# Nanobody design against pyridoxamine 5-phosphate oxidase

The target, pyridoxamine 5-phosphate oxidase from Pseudomonadota: MSSEPLAADYRTLIANSQSLIIASSSESGVAEVSYAPFLDYQNTFYIYVSQLARHTGNMLQQRRASIMFIEPEAEAANPFARRRLVLECAVDEIEKLEATYAQLLDMLQDRFGETVAVLRVLADFHLLALTPVRGQYVAGFGKAFSIHVENGVLLPASQ

The starting binder, a 120-residue nanobody: QVQLQESGGGLVQPGGSLRLSCAASGSISSILSMGWYRQTPGNQRELVATITIYGLIRYADSLKGRFTISRENAENTVYLQMNSLKPEDTAIYYCKYDLETSNRRVETYWGQGTQVTVSS

Numbering is sequential along each chain and follows no antibody scheme. The target site combined a basic patch (R63, R64, R134), a stretch carrying the acids D92 and E98, and an uncharged surface around V133 and V149. The binder's CDR3 faced the basic patch, while CDR2 reached the other two regions, with framework residues L47 and D61 alongside. All structures and binding effects described here came from computational prediction, not from laboratory tests.

Each round made one substitution in the parent, the best design up to that point.

## Round 1: R58F

The R58F variant was predicted to bind the target far worse. In CDR2, R58 had formed salt bridges with target D92 and E98, hydrogen-bonded to the E93 backbone and rested against I94. Phenylalanine can make none of those polar interactions, which probably explains why the variant had no reliable binding position.

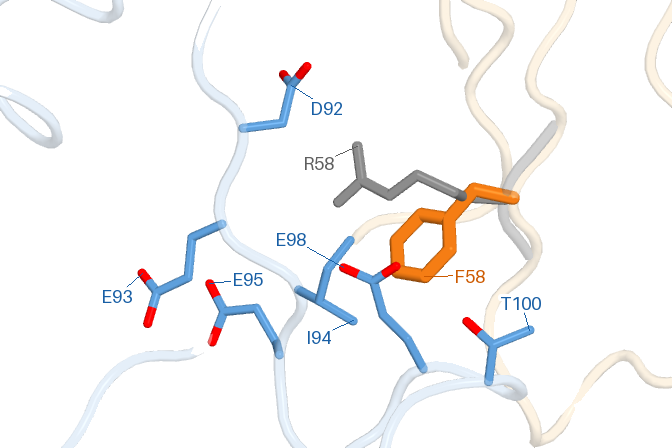
R58F overlaid on the parent's pose, with the old side chain gray, the new one orange, and target residues including D92, E93, I94 and E98 blue. These views use one predicted model apiece and draw its polar contacts as dashes; the text follows the consensus of the predictions, so the two can differ.

## Round 2: Y54K

With Y54K, the binder was expected to bind more weakly than the parent. The CDR2 tyrosine had lain against target V133 and V149, and the lysine variant could not be placed with confidence. A charged amine may have been a poor match for these nonpolar side chains.

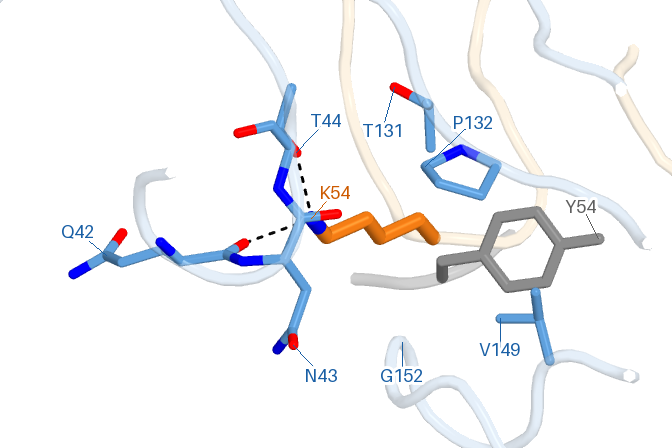
Y54K, with target residues including N43, T131, P132 and V149.

## Round 3: L32F

For the L32F variant, predicted binding deteriorated sharply. L32, in CDR1, had only grazed target V133, and no dependable complex emerged with phenylalanine. So light a contact does not explain the loss, although the larger ring may have lacked room.

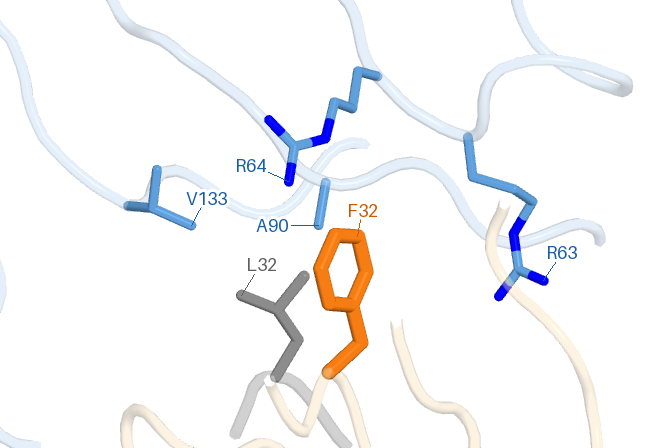
L32F, with target R63, R64, A90 and V133.

## Round 4: Y54F

The Y54F variant was modelled as binding worse. It kept the ring that had met target V133 and V149, yet its placement was uncertain. Since only the hydroxyl was removed, a polar group seemed to matter at binder position 54.

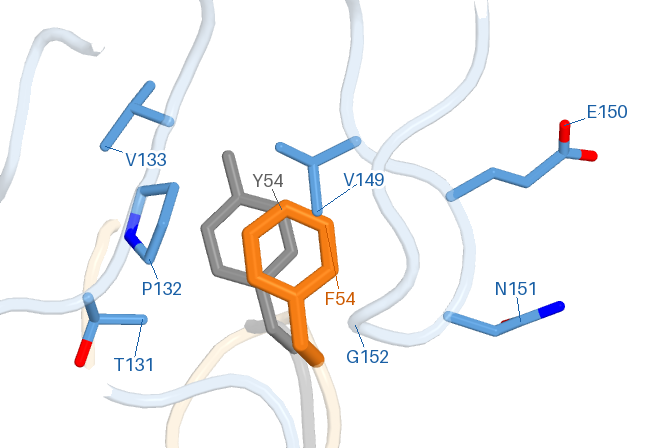
Y54F overlaid on the parent's pose, with target residues including P132, V133 and V149.

## Round 5: R104G

With R104G, the binder was predicted to bind more strongly, and it became the parent. In CDR3, R104 had formed a salt bridge with target E88 but also pressed against the like-charged R134. Glycine gave up both contacts and kept the backbone hydrogen bond to target R64.

In CDR2, I53 gained contact with target V149, and Y54 exchanged target V133 for N43 and T131. Relief of charge repulsion, this repacking, or both may have outweighed the lost salt bridge.

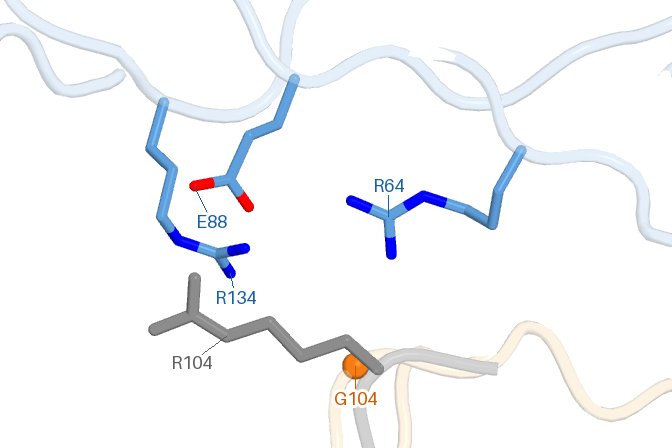
R104G, with target R64, E88 and R134.

## Round 6: I53V

For the I53V variant, computed binding fell steeply. I53 had leaned on target V149, and the variant found no convincing position. Valine is one carbon shorter and may have failed to reach, though the loss was large for so small a change.

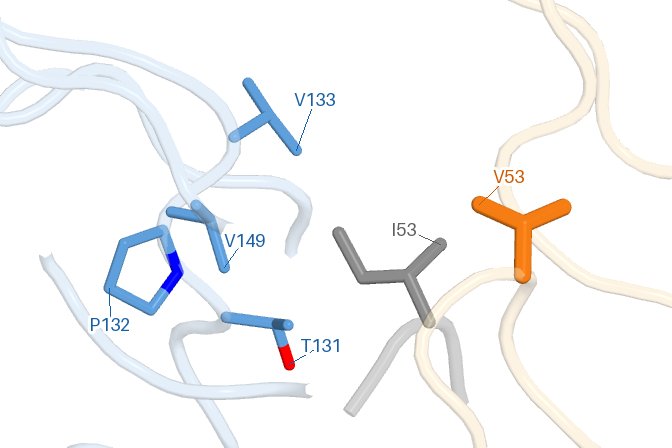
I53V, with target T131, P132, V133 and V149.

## Round 7: Y54N

The Y54N variant was predicted to bind better and was carried forward. Y54 had spread across target N43, T131, P132, V149, G152 and V153, hydrogen-bonding to the P132 backbone. The smaller asparagine touched target T131 and G152 and bonded to the N43 backbone.

Binder L56 shifted from target Q42 to T44, while binder L32 and I53 lost their packing against target V133 and V149, respectively. Together with the lysine and phenylalanine results, this suggested that position 54 suited a neutral hydrogen-bonding group and did not need a ring.

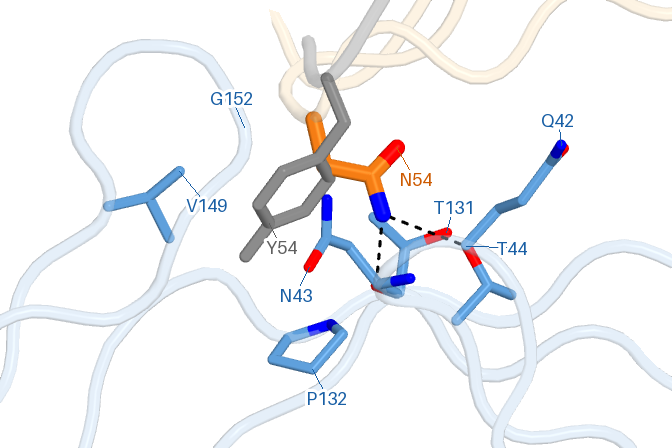
Y54N, with target residues including N43, T131, P132 and G152.

## Round 8: S30R

With S30R, the binder was expected to bind about as strongly as the parent, which was retained. S30, in CDR1, had made no consistent contact. Arginine reached target V133 and hydrogen-bonded to its backbone, but came near the positive R134. Binder L32 also lost contact with target A90, and binder N54 lost its bond to target N43, so gains and costs plausibly cancelled.

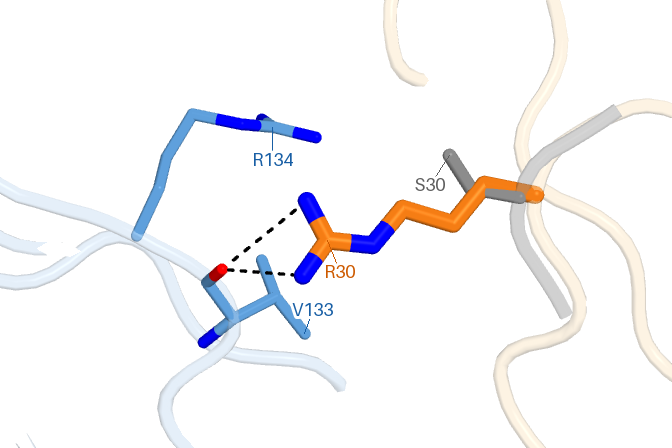
S30R, with target V133 and R134.

## Round 9: I53T

For the I53T variant, modelled binding deteriorated greatly. In this parent, I53 only brushed target T131, P132 and V133, and threonine made equally faint contact with N151 and G152. These contacts do not account for the loss. Given the valine result, isoleucine's full nonpolar bulk may have supported the shape of CDR2.

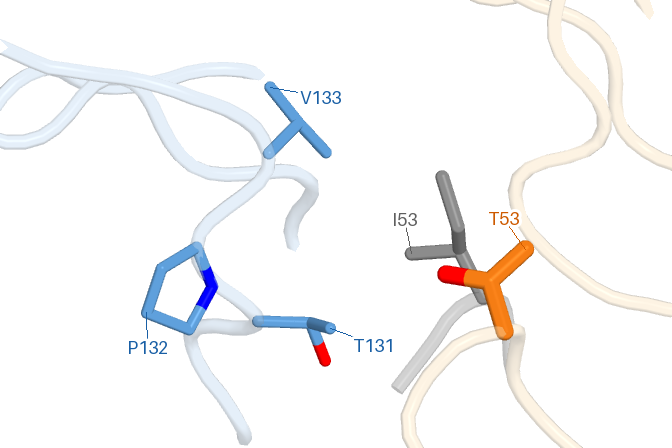
I53T, with target T131, P132 and V133.

## Round 10: V106N

The V106N variant was predicted to bind far worse. V106, in CDR3, had nestled against target R63 and R64, whereas asparagine left the complex poorly defined. Arginine has a hydrocarbon stem beneath its charged tip, and valine probably suited those stems better than a polar amide did.

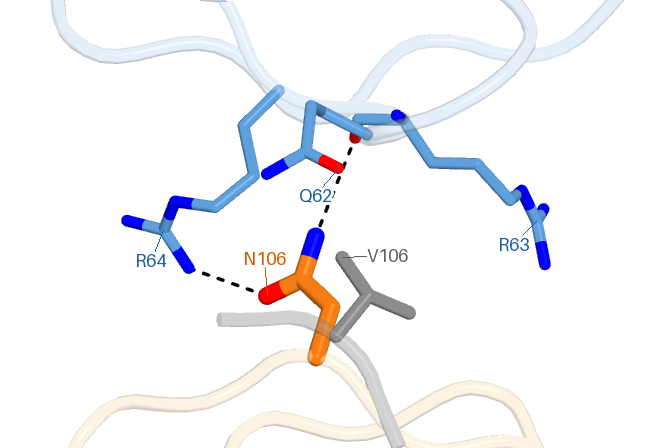
V106N, with target Q62, R63 and R64.

## Round 11: L32F

With L32F, now alongside R104G and Y54N, the binder was expected to bind much more weakly than the parent. L32 had by then settled against target A90, and phenylalanine again gave no trustworthy placement. The same result in two backgrounds strengthened the inference that space here was limited.

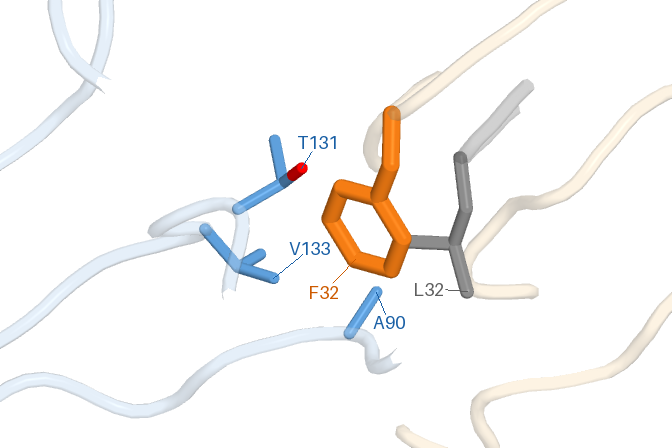
L32F, with target A90, T131 and V133.

## Round 12: K96F

For the K96F variant, predicted binding dropped sharply. K96, at the base of CDR3, had sat near the like-charged target R63, yet replacing it left no reliable complex. That contact does not explain the outcome. The lysine may have helped organize its loop, or the ring may not have fitted.

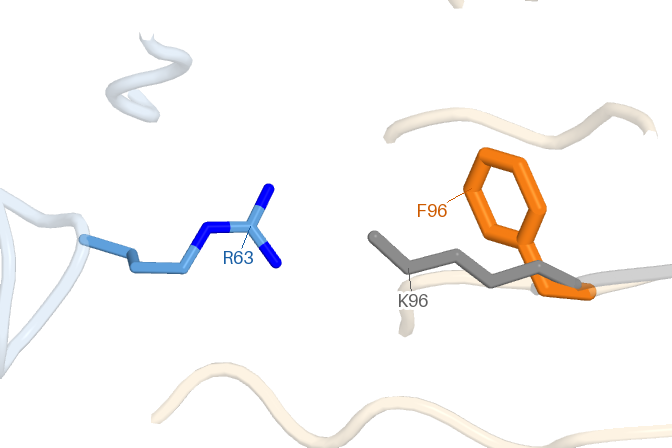
K96F overlaid on the parent's pose, with target R63.

## Round 13: D98A

The D98A variant was computed to bind far worse. D98, in CDR3, had formed a salt bridge with target R63 while lying near the acidic D92. Alanine removed both attraction and repulsion, and the binder's position became uncertain, suggesting that the salt bridge mattered more.

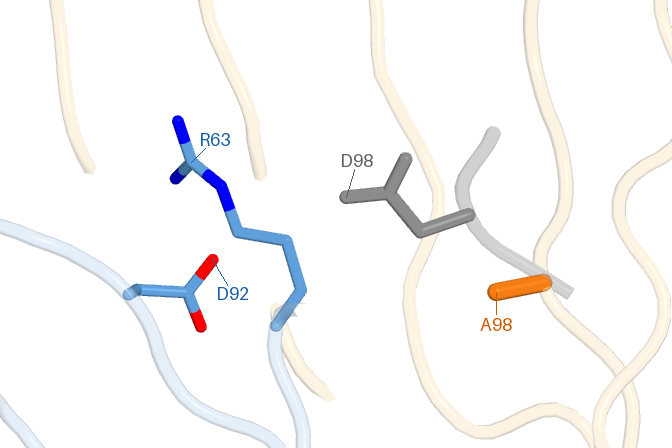
D98A, with target R63 and D92.

## Round 14: L56F

With L56F, the binder was predicted to bind much more weakly than the parent. L56, in CDR2, had rested on target T44, and the variant had no well-defined binding mode. Both side chains are hydrophobic, so the ring's size or shape was the likelier problem.

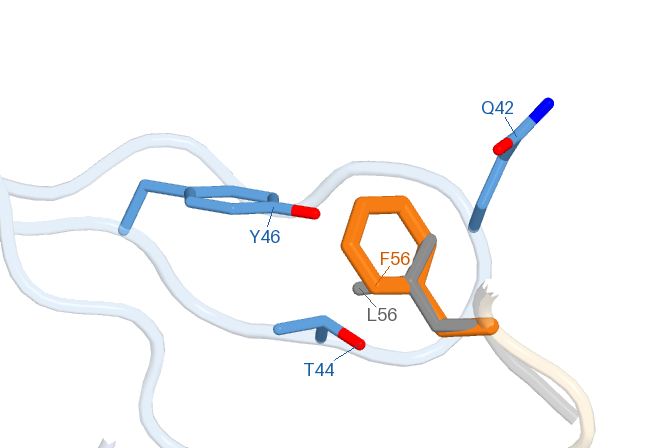
L56F overlaid on the parent's pose, with target Q42, T44 and Y46.

## Round 15: T52N

For the T52N variant, modelled binding improved, and it became the parent. T52, in CDR2, had only skimmed target D92 and T131, whereas asparagine hydrogen-bonded to T131, probably because its amide reaches farther. Binder R58 also recovered the salt bridge to target D92 seen in the starting design. These gains apparently outweighed losing the bond from binder N54 to target N43 and the contact of binder L56 with target T44.

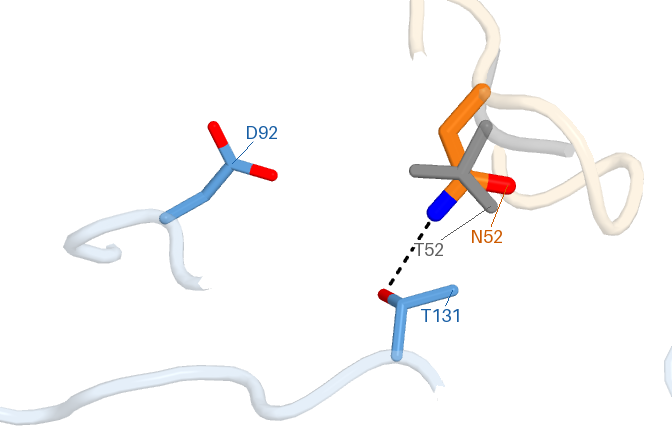
T52N, with target D92 and T131.

## Round 16: N52G

The N52G variant was predicted to bind worse. Glycine lost the hydrogen bond to target T131 and made no lasting contact in its place. This supported a role for the amide, although added loop flexibility could also have contributed.

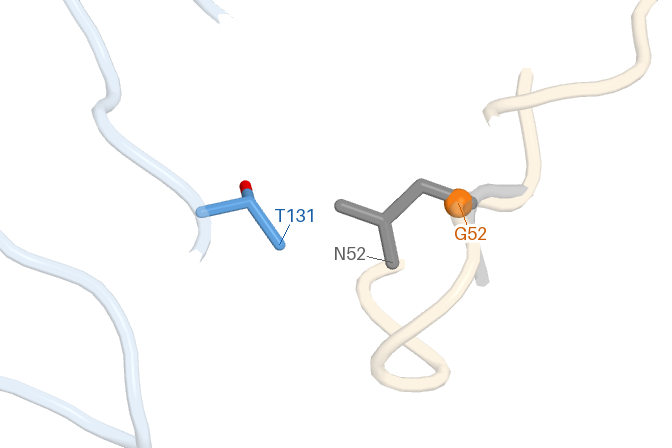
N52G, with target T131.

## Round 17: D98G

With D98G, the binder was expected to bind far more weakly than the parent. Glycine removed the carboxylate that had paired with target R63, and the variant could not be reliably positioned. Its agreement with D98A pointed to the missing acid as the shared cause.

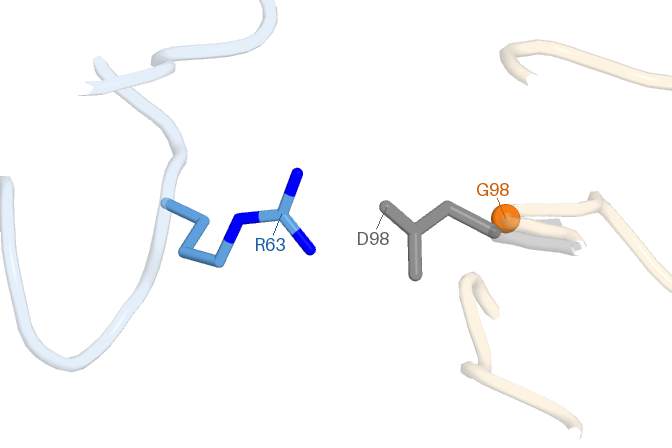
D98G overlaid on the parent's pose, with target R63.

## Round 18: E100S

For the E100S variant, predicted binding deteriorated severely. E100, in CDR3, had formed salt bridges with target R64 and R134, despite the nearby acid E88. Serine, short and neutral, could replace neither, which likely explains why no convincing complex emerged.

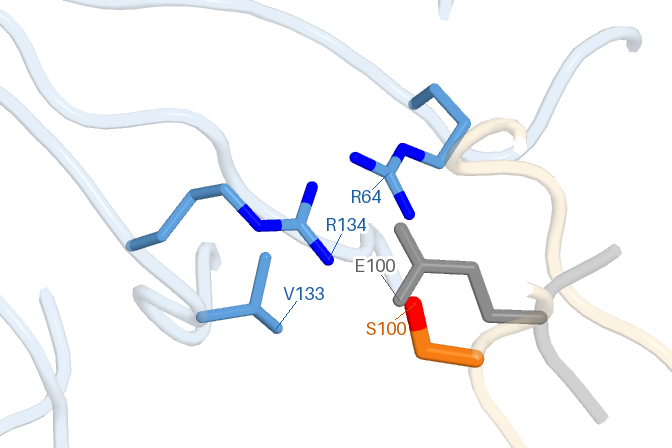
E100S, with target R64, V133 and R134.

## The final design

The best design came from round 15 and carried R104G, Y54N and T52N: QVQLQESGGGLVQPGGSLRLSCAASGSISSILSMGWYRQTPGNQRELVATININGLIRYADSLKGRFTISRENAENTVYLQMNSLKPEDTAIYYCKYDLETSNGRVETYWGQGTQVTVSS

It was predicted to bind far better than the starting nanobody, with a confidently modelled interface. In that complex, binder N54 hydrogen-bonded to the backbone of target P132.

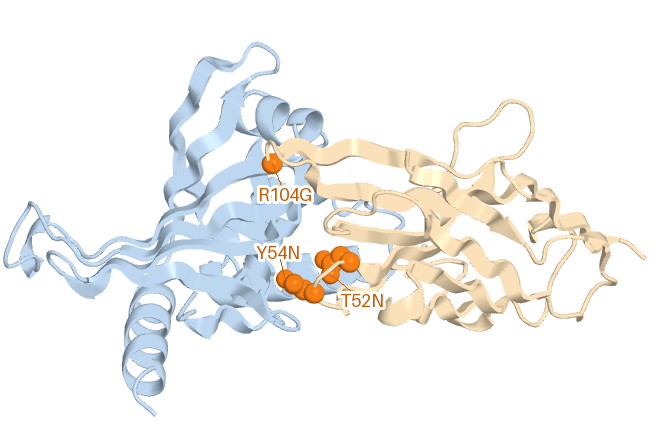
The whole final complex, with the target pale blue, the binder pale orange and the side chains changed from the start as orange spheres.

## What this target wants from a binder

The predictions favored complementary charges: binder R58 against target D92 and E98, binder D98 against target R63, and binder E100 against target R64 and R134. Beside the basic patch, they preferred nonpolar valine at binder position 106 and glycine over arginine at 104. Near target T131, they favored neutral hydrogen-bonding side chains, with asparagine the best of those tried at binder positions 52 and 54. Backbone bonds from binder Y59 and D61 to target A99 and L97, and the contact of binder L47 with target E98, were also present but never probed.

The predictions argued against removing the binder's charges at 58, 98 or 100, shrinking I53, making V106 polar, or putting phenylalanine at 32, 54, 56 or 96. Light or seemingly unfavorable contact did not mean a position was free to change: binder L32, I53 and K96 were each preferred to every replacement tried.